# Shaping an antibody against a Leucobacter tail assembly chaperone

A lone tyrosine, set on a strand beside several helices, stands out in this binding site on a tail assembly chaperone from Leucobacter. The rest of the site mixes hydrophobic side chains with glutamates and lysines.

Target sequence: MTETTRTKSAKKPADHKPANTATVKVKYAGAEFEVPVGAASSARLLRLLEKNAIAAAIERLIGDDGYDRLLDAIEDGFGTDDMEKVAEFLGKALEAAGAKN

Starting antibody Fv: VH: EVQLVESGGGVVQPGGSLRLSCAASGFIFITTDMHWVRQAPGKGLEWVSVIKWFGNKKYYADSVKGRFSISRDDSKNSLYLQMNSLRTEDTALYYCAKVDYYQPDGSVYLTSYLSVWGQGTTVTVSS VL: QSVLTQPPSASGTPGQRVTISCSGSSSKIRGLPINWYQQLPGTAPKLLIYSNNERASGVPDRFSGSKSGTSASLAISGLQSEDEADYYCAADDNGKSVVFGGGTKLTVL

Predicted starting complex, target first:
């Protein structure tokens, strides 16, 4: 039908701003990260978690630069960029984000 | 509110099996480590098992290794404990509990604790 | 193997300060942070203190935890009748296991 037109108008979901820009600070591995309040209720984030897409979930939570900082902090503090440490951060961050109103 | 509800307890004979369930709500279950802890009548608390959310890692107390199996179903927000080859000393009230973390100032390591507990489900193993 | 030792009982009168000790049997367990759980009669355990000295949400200031050298302590100041409960110290081994103390029955006289 007009699928080519819809493909062309596709969009900029990446330009989509969150409705709420408030953050909570989360400490991990000697560093501090800004995590959006209400991230724990994000359907897109939960879908990534269900797919076990941990890296994409972190990037959505703290951005590409934030993820690089997290990996650097883990490597500086523990000597390795172990995914178990990344997973620890993710669990802590989502709990902190869910605790704020 | 965070809520944990255990079920599946009952009376069984030695050598029998039982499967406990823990229904979780009010928090993000899929990224949360979960424990089972038991308490024999008139006795103290005894840790039984943990399942980590990442990597499907599972750890057991020596007293239950090889007989008990912890598992989770993230689509149902549920934790399970399969108990096989039950013994009279497994008689207890069984709790599920969720983990939270804290990072002390000056440490790169997290400490963890059991922040919320269910009310428990009773298992009685007797002949 | 790893054991946390608590006195089996403690007592006090209203308004007094009571302490409950917790000590580990090995150098490994003595190096771990201590959590404290309160169990009121007929109820599930409730988190009281975590990471040696941090109070859980809703826990009154009269409850405090400390760790000095290899021994941990729970202190209850201004003792009240509703504090009558069993108290457990615990050590979490890097998220891979938990060791509980034997518990202390606190009686308020």
């Amino acid at each position: 039908m007009t699928e080519t037109t819809r493909t062309k108008s596709a969009k900029k979901p990446a330009d989509h701003k969150p409705a709420n820009t408030a953050t909570v600070k989360v400490k991990y591995a000697g560093a501090e990260f800004e995590v959006p309040v209400g991230a724990a209720s994000s359907a897109r984030l939960l879908r990534l978690l269900e797919k076990n897409a941990i890296a994409a979930a972190i990037e959505r939570l703290i951005g590409d630069d934030g993820y690089d900082r997290l990996l650097d902090a883990i490597e500086d503090g523990f000597g390795t960029d172990d995914m178990e440490k990344v997973a620890e951060f993710l669990g802590k961050a989502l709990e902190a984000a869910g605790a704020k109103n | 509110e965070v809520q944990l509800v255990e079920s599946g307890g009952g009376v069984v004979q030695p050598g029998g099996s039982l499967r406990l369930s823990c229904a979780a709500s009010g928090f993000i279950f899929i990224t949360t480590d979960m424990h089972w802890v038991r308490q024999a009548p008139g006795k103290g608390l005894e840790w039984v098992s943990v399942i980590k959310w990442f990597g499907n890692k599972k750890y057991y107390a020596d007293s239950v290794k090889g007989r008990f199996s912890i598992s989770r179903d993230d689509s149902k927000n549920s934790l399970y404990l399969q108990m096989n080859s039950l013994r009279t000393e497994d008689t207890a009230l069984y709790y599920c509990a969720k983990v939270d973390y804290y990072q002390p100032d000056g440490s790169v390591y997290l400490t963890s604790y059991l922040s919320v507990w269910g009310q428990g489900t009773t298992v009685t193993v007797s002949s | 193997q790893s054991v946390l030792t608590q006195p089996p009982s403690a007592s006090g009168t209203p308004g007094q300060r009571v302490t409950i000790s917790c000590s580990g049997s090995s150098s490994k367990i003595r190096g771990l942070p201590i959590n404290w759980y309160q169990q009121l009669p007929g109820t599930a355990p409730k988190l009281l203190i975590y990471s040696n000295n941090e109070r859980a949400s809703g826990v009154p200031d009269r409850f405090s935890g400390s760790k000095s050298g290899t021994s941990a302590s729970l202190a209850i100041s201004g003792l009240q009748s509703e504090d009558e409960a069993d108290y457990y110290c615990a050590a979490d081994d890097n998220g891979k296991s938990v060791v509980f103390g034997g518990g202390t029955k606190l009686t308020v006289l």

All structures and binding outcomes here are computer predictions, with nothing measured in a laboratory. Residues are numbered sequentially along each chain, without an antibody numbering scheme. Each mutant is made from, and compared with, the parent sequence, meaning the best design so far.

## 1. Heavy-chain L110S

Heavy-chain L110, in CDR-H3, rests against target Y28, E88 and K92. What happens when it shrinks to serine?

Predicted affinity is essentially unchanged, and the mutation is not kept. Serine only grazes target Y28 and E88, while heavy-chain Y101 settles against E88, perhaps making up for the missing leucine.

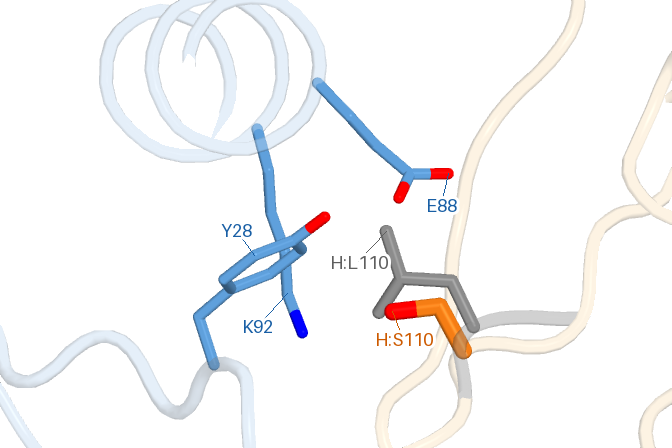
Heavy-chain L110S, with the old side chain in gray, the new one in orange, and target Y28, E88 and K92 in blue. Dashes in these pictures mark polar contacts in a single prediction; the text counts only contacts that most of the models share.

## 2. Heavy-chain Y101R

Heavy-chain Y101, in CDR-H3, just brushes target E88. How does a positively charged arginine fare there?

The mutant is a far poorer predicted binder, so tyrosine stays. No reliable bound structure emerges to explain why. Target K92 may repel the arginine, since a nearby glutamate is only part of the local charge pattern.

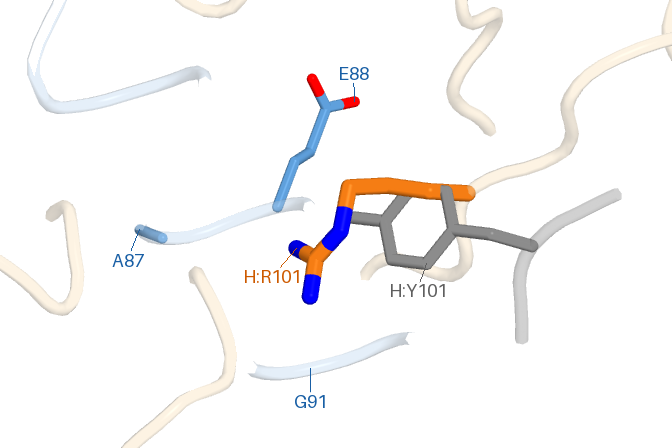
Heavy-chain Y101R with target A87, E88 and G91.

## 3. Heavy-chain S112Y

Heavy-chain S112, in CDR-H3, has no lasting contact with the target. What does a tyrosine do in its place?

Predicted affinity rises sharply, and S112Y joins the parent sequence. The tyrosine lies against target E88 and hydrogen-bonds to it. The ring probably carries its hydroxyl across a gap that serine cannot span.

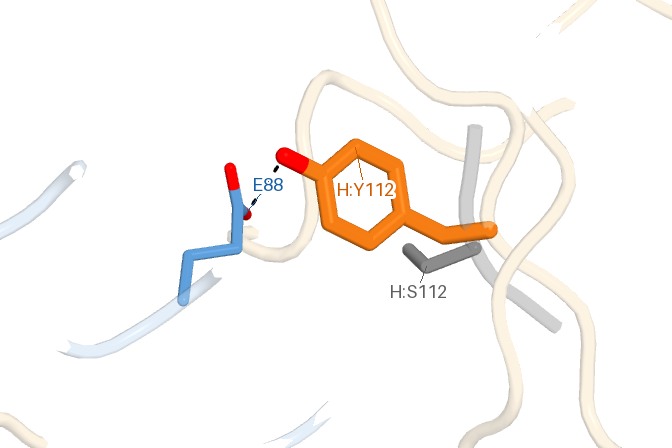
Heavy-chain S112Y with target E88.

## 4. Heavy-chain W53Y and K98H

Heavy-chain W53, in CDR-H2, contacts target I54, A87 and L90, and heavy-chain K98, in CDR-H3, forms a salt bridge with target E95. What follows when they become tyrosine and histidine?

The predicted effect is strongly negative, and neither mutation is kept. The complex cannot be modelled with confidence. Tyrosine offers less hydrophobic surface and histidine is mostly uncharged, so either could be responsible.

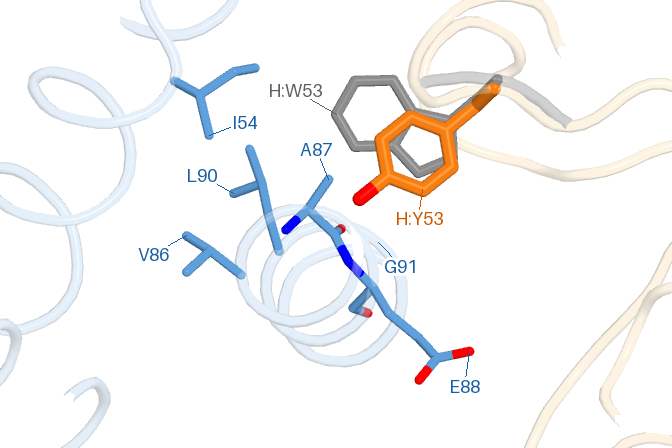
Heavy-chain W53Y, laid onto the earlier design's pose, with target I54, A87 and L90.

## 5. Heavy-chain F54L and V108H

Heavy-chain F54, in CDR-H2, sits among target I54, M83, E84 and A87, while heavy-chain V108, in CDR-H3, meets target A29, G77 and F78. How do leucine and histidine compare?

This mutant is predicted to bind much more weakly and is dropped. Its placement on the target is uncertain. Losing an aromatic ring from one patch, or bringing a polar ring into the other, might disrupt the fit.

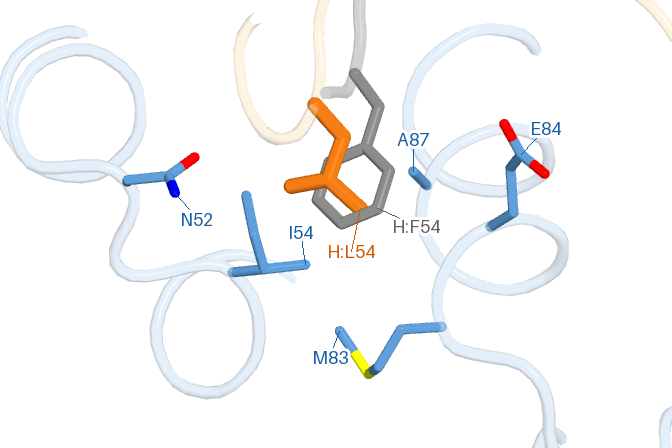
Heavy-chain F54L with target I54, M83, E84 and A87.

## 6. Heavy-chain I28T and D33N

In CDR-H1, heavy-chain I28 touches target A40, and heavy-chain D33 has no consistent target partner. What comes of changing them to threonine and asparagine?

Predicted affinity falls steeply, leaving the parent sequence as it is. The threonine now meets target L94, and salt bridges link heavy-chain K52 and D100 to target E84 and K92. However, heavy-chain T31, W53 and D100 lose their packing against target L94, L90 and E95, respectively. Such scattered changes suggest that the whole interface shifts.

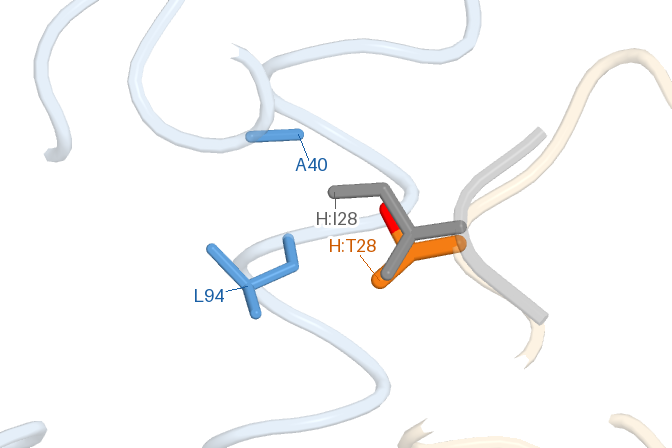
Heavy-chain I28T with target A40 and L94.

## 7. Heavy-chain W53I and Q103Y

Heavy-chain W53 covers target I54, A87 and L90. Heavy-chain Q103, in CDR-H3, lies along target K27 and Y28 and hydrogen-bonds to the backbone of A29. What if they become isoleucine and tyrosine?

The result is a much poorer predicted binder, with no dependable pose, and it is set aside. Isoleucine lacks tryptophan's broad face and tyrosine lacks glutamine's amide, so both are plausible causes.

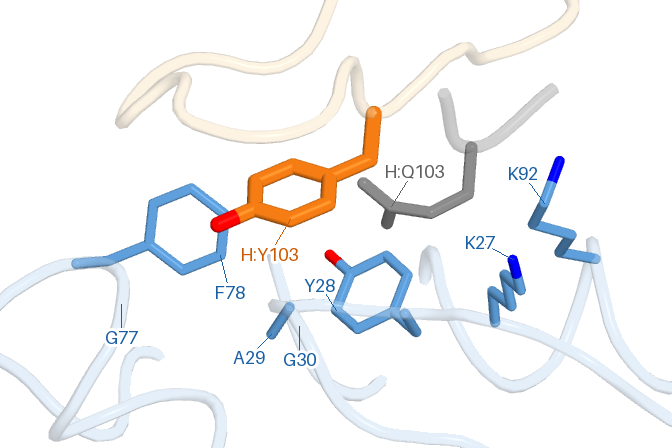
Heavy-chain Q103Y with target K27, Y28, A29 and G30.

## 8. Heavy-chain Y102W and V108Y

In CDR-H3, heavy-chain Y102 skims target K92, and heavy-chain V108 nestles against target A29, G77 and F78. How does enlarging them to tryptophan and tyrosine affect binding?

Binding is predicted to be far weaker, and neither change carries forward. Tryptophan still only skims target K92, although heavy-chain Y101 gains a backbone hydrogen bond to that lysine. The new tyrosine touches target A29, G30 and G77 but misses F78, which may contribute to the decline.

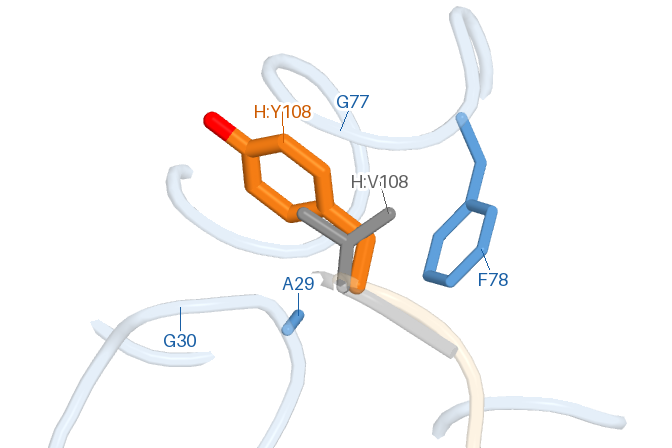
Heavy-chain V108Y with target A29, G30, G77 and F78.

## 9. Heavy-chain I28T

Heavy-chain I28 leans on target A40. What does threonine do here on its own?

The predicted effect is neutral, and isoleucine stays. Threonine makes only glancing contact with target A40 and L94. The large loss in mutant 6 therefore points to heavy-chain D33N, alone or combined with I28T. That aspartate may help organize the binding loops.

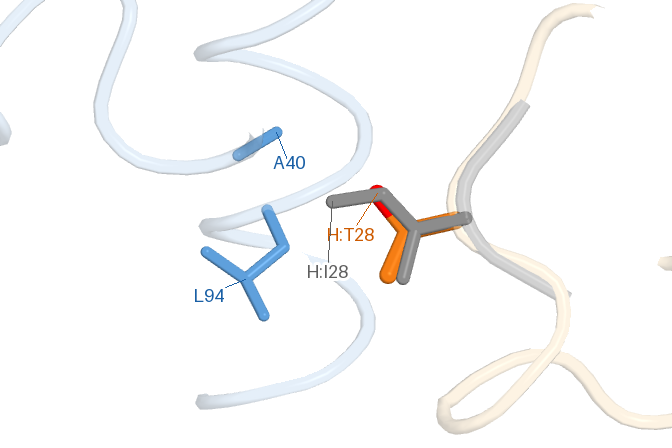
Heavy-chain I28T beside target A40 and L94.

## 10. Heavy-chain D100S and Y101M

In CDR-H3, heavy-chain D100 presses against target E95, another negative charge, and heavy-chain Y101 now rests on target K92. What happens with serine and methionine in their places?

The mutant is a better predicted binder and becomes the parent sequence. Serine hydrogen-bonds to target E95, and methionine stretches across target E88 and K92. Trading repulsion for a hydrogen bond probably helps, as may the flexible methionine, but their contributions cannot be separated.

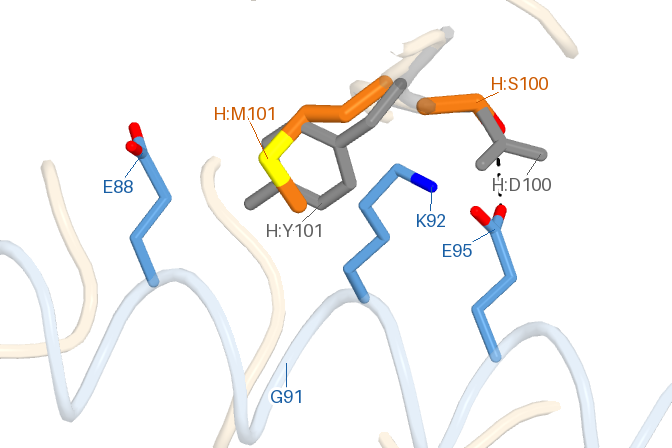
Heavy-chain D100S and Y101M with target E88, G91, K92 and E95.

## 11. Heavy-chain T31P

Heavy-chain T31, in CDR-H1, contacts target L49. How does proline behave there?

Predicted affinity falls, so threonine is retained. Proline sits against target G91 and L94 instead of L49. Its rigid ring and lack of a backbone NH may reshape the loop unfavorably.

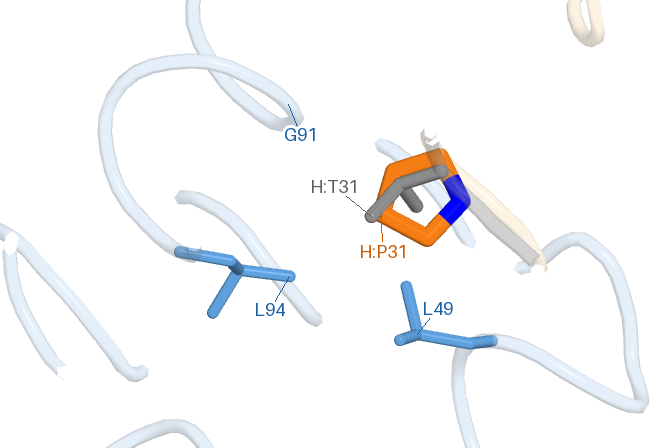
Heavy-chain T31P with target L49, G91 and L94.

## 12. Heavy-chain K52V

Heavy-chain K52, in CDR-H2, makes no persistent contact with the target. What is the effect of replacing it with valine?

The mutant is predicted to bind about as tightly as the parent sequence and is not adopted. Valine finds no steady partner either, suggesting that the charge here contributes little.

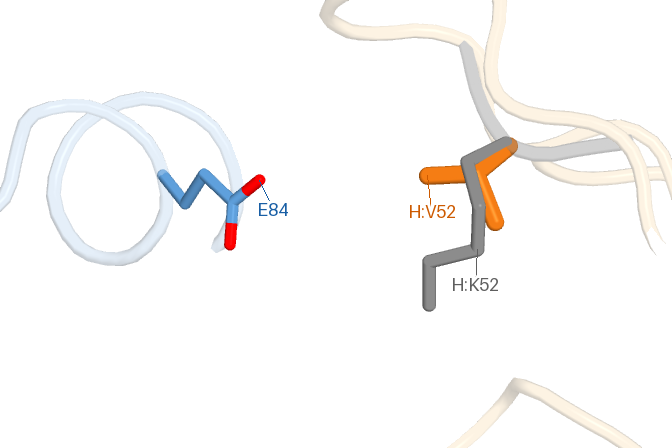
Heavy-chain K52V with target E84.

## 13. Heavy-chain M101T and V108S

Heavy-chain M101 spans target E88 and K92, and heavy-chain V108 touches target A29, G77 and F78. How do the smaller, more polar threonine and serine fare?

The predicted effect is large and negative, and both are discarded. Threonine has a backbone hydrogen bond with target K92, while serine keeps only target G77. Heavy-chain Q103, Y109 and L110 also lose their packing against target K27, F78 and K92, respectively. Removing hydrophobic bulk seems to loosen much of CDR-H3.

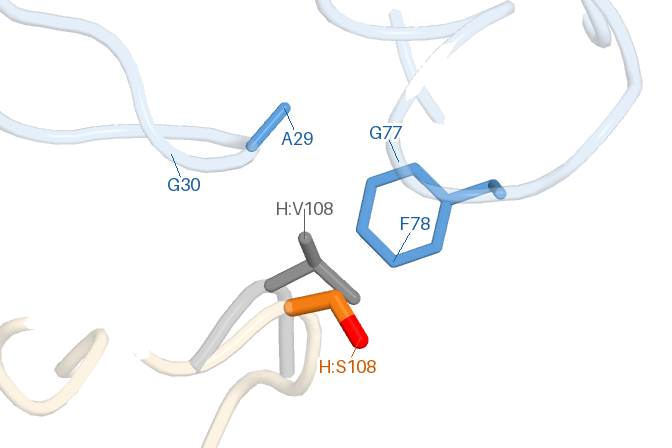
Heavy-chain V108S with target A29, G30, G77 and F78.

## 14. Heavy-chain T31W and L110Y

Heavy-chain T31 meets target L49, and heavy-chain L110 lies against target Y28, E88 and K92. What do tryptophan and tyrosine bring to these positions?

Predicted affinity falls a long way, and the parent sequence stands. No trustworthy pose is available to show why. One or both aromatic rings may be too large for the space.

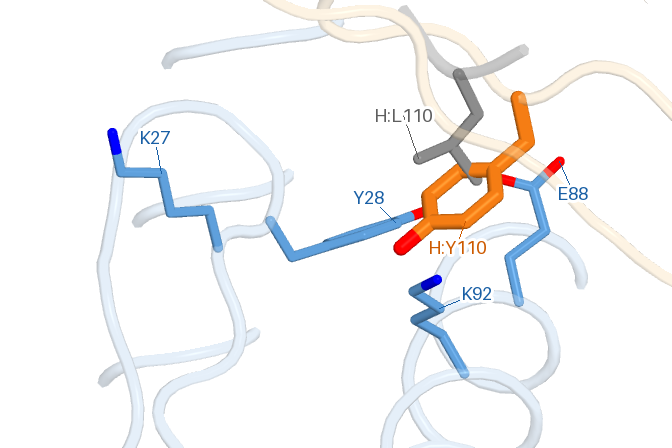
Heavy-chain L110Y with target K27, Y28, E88 and K92.

## 15. Heavy-chain L110Q

Heavy-chain L110 offers a purely nonpolar surface to target Y28, E88 and K92. What changes with glutamine?

This mutant is predicted to bind more tightly, and L110Q enters the parent sequence. Glutamine stays against target Y28 and K92 while hydrogen-bonding to K92 and the backbone of K27. Heavy-chain Q103 gains a hydrogen bond to the backbone of target G30. These bonds apparently outweigh the contacts that heavy-chain I30, T31 and V108 lose with target E50, L49 and G77. Serine, also polar, is presumably too short to do the same.

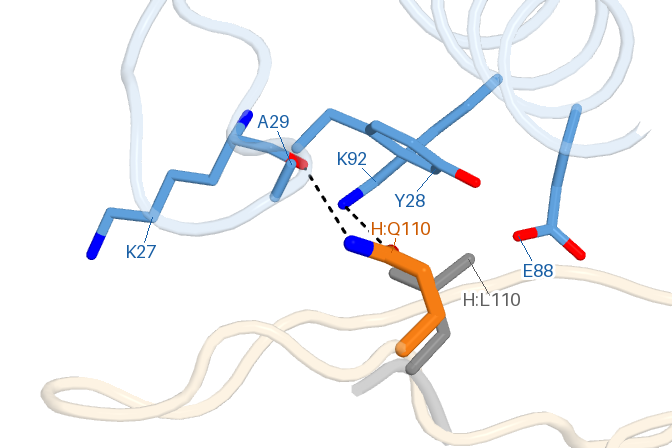
Heavy-chain L110Q with target K27, Y28, A29, E88 and K92.

## 16. Heavy-chain K57R

Heavy-chain K57, in CDR-H2, forms a salt bridge with target E84. How does arginine compare?

Predicted affinity holds about level, so lysine remains. Arginine preserves the bridge and adds some packing against target E84. Either positive side chain appears to serve.

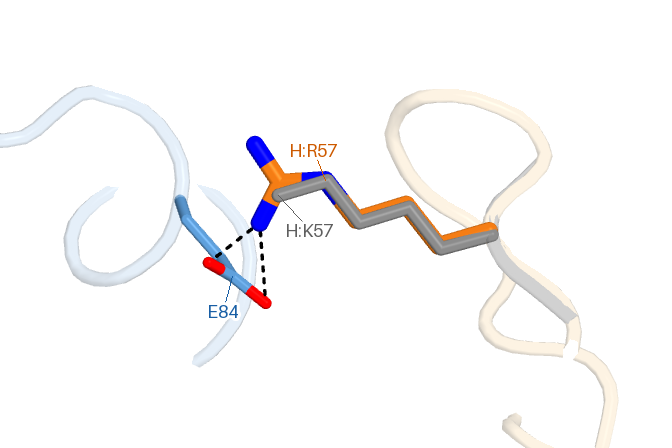
Heavy-chain K57R with target E84.

## 17. Heavy-chain T31L

In the current parent sequence, heavy-chain T31 touches target L94. What happens when it too becomes a leucine?

The mutant is a far poorer predicted binder and is not kept. Its binding position is too uncertain for contacts to be read. Together with the proline and tryptophan mutants, this suggests that the position suits a small polar residue, despite its hydrophobic neighbors.

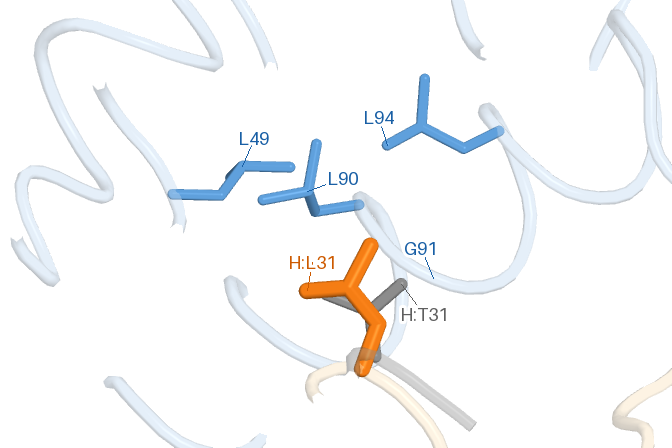
Heavy-chain T31L with target L49, L90, G91 and L94.

## 18. Heavy-chain S100I

Heavy-chain S100 hydrogen-bonds to target E95. What does isoleucine do there?

Much weaker binding is predicted, and serine stays. Isoleucine touches target E95 but offers its carboxylate no hydrogen bond. Heavy-chain I30 and T31 regain target E50 and L49, while heavy-chain I28 and V108 lose target L94 and F78, and heavy-chain Q110 loses its bond to the target K27 backbone. Nonpolar bulk beside the glutamate probably nudges the loops out of place.

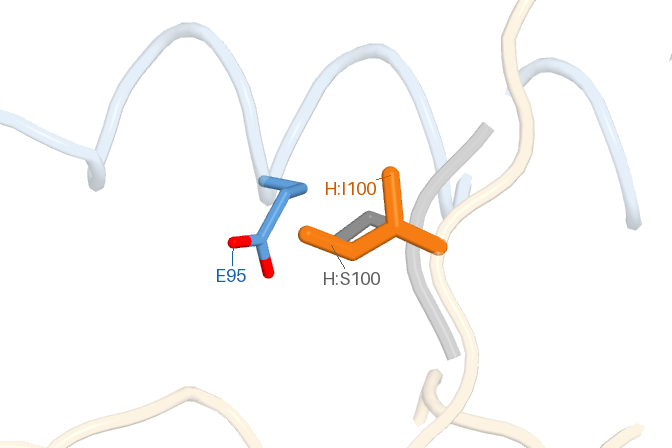
Heavy-chain S100I with target E95.

## What this target wants from a binder

The best design overall is mutant 15, which carries heavy-chain D100S, Y101M, L110Q and S112Y, all in CDR-H3. It is a far better predicted binder than the starting antibody, and its interface is modelled with confidence.

Final sequence: VH: EVQLVESGGGVVQPGGSLRLSCAASGFIFITTDMHWVRQAPGKGLEWVSVIKWFGNKKYYADSVKGRFSISRDDSKNSLYLQMNSLRTEDTALYYCAKVSMYQPDGSVYQTYYLSVWGQGTTVTVSS VL: QSVLTQPPSASGTPGQRVTISCSGSSSKIRGLPINWYQQLPGTAPKLLIYSNNERASGVPDRFSGSKSGTSASLAISGLQSEDEADYYCAADDNGKSVVFGGGTKLTVL

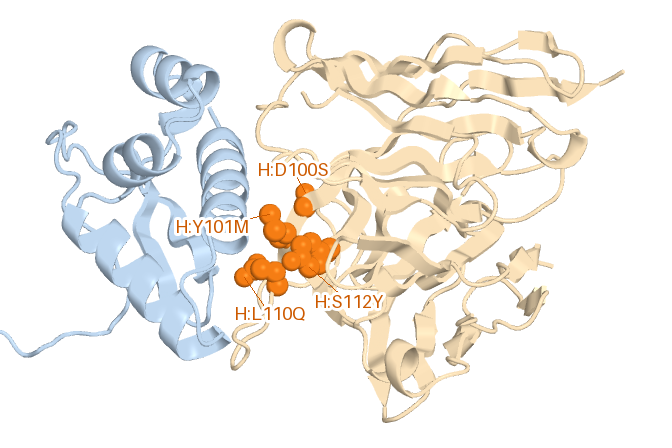
The final complex, with the target in pale blue, the binder in pale orange and the side chains that differ from the start as orange spheres.

The heavy chain carries the modelled interface. In CDR-H3, the predictions favor uncharged hydrogen-bonding side chains of suitable length facing the target's charged helix: a small serine at heavy-chain 100 for target E95, glutamine at heavy-chain 110 for target K92 and the K27 backbone, and a long-reaching tyrosine at heavy-chain 112 for target E88. Methionine at heavy-chain 101 fits alongside them.

The predictions also favor keeping aromatic heavy-chain W53 and F54 over target I54 and A87, compact heavy-chain V108 against target F78, heavy-chain Q103 along the target backbone, and heavy-chain K98 beside target E95, although this evidence comes only from paired mutations. Heavy-chain 57 can meet target E84 with lysine or arginine.

The changes to avoid, according to these models, are bulk or proline at heavy-chain 31, a bulky hydrophobic residue at heavy-chain 100, and arginine at heavy-chain 101. Heavy-chain D33 is probably best left alone too, even though it has no steady contact with the target.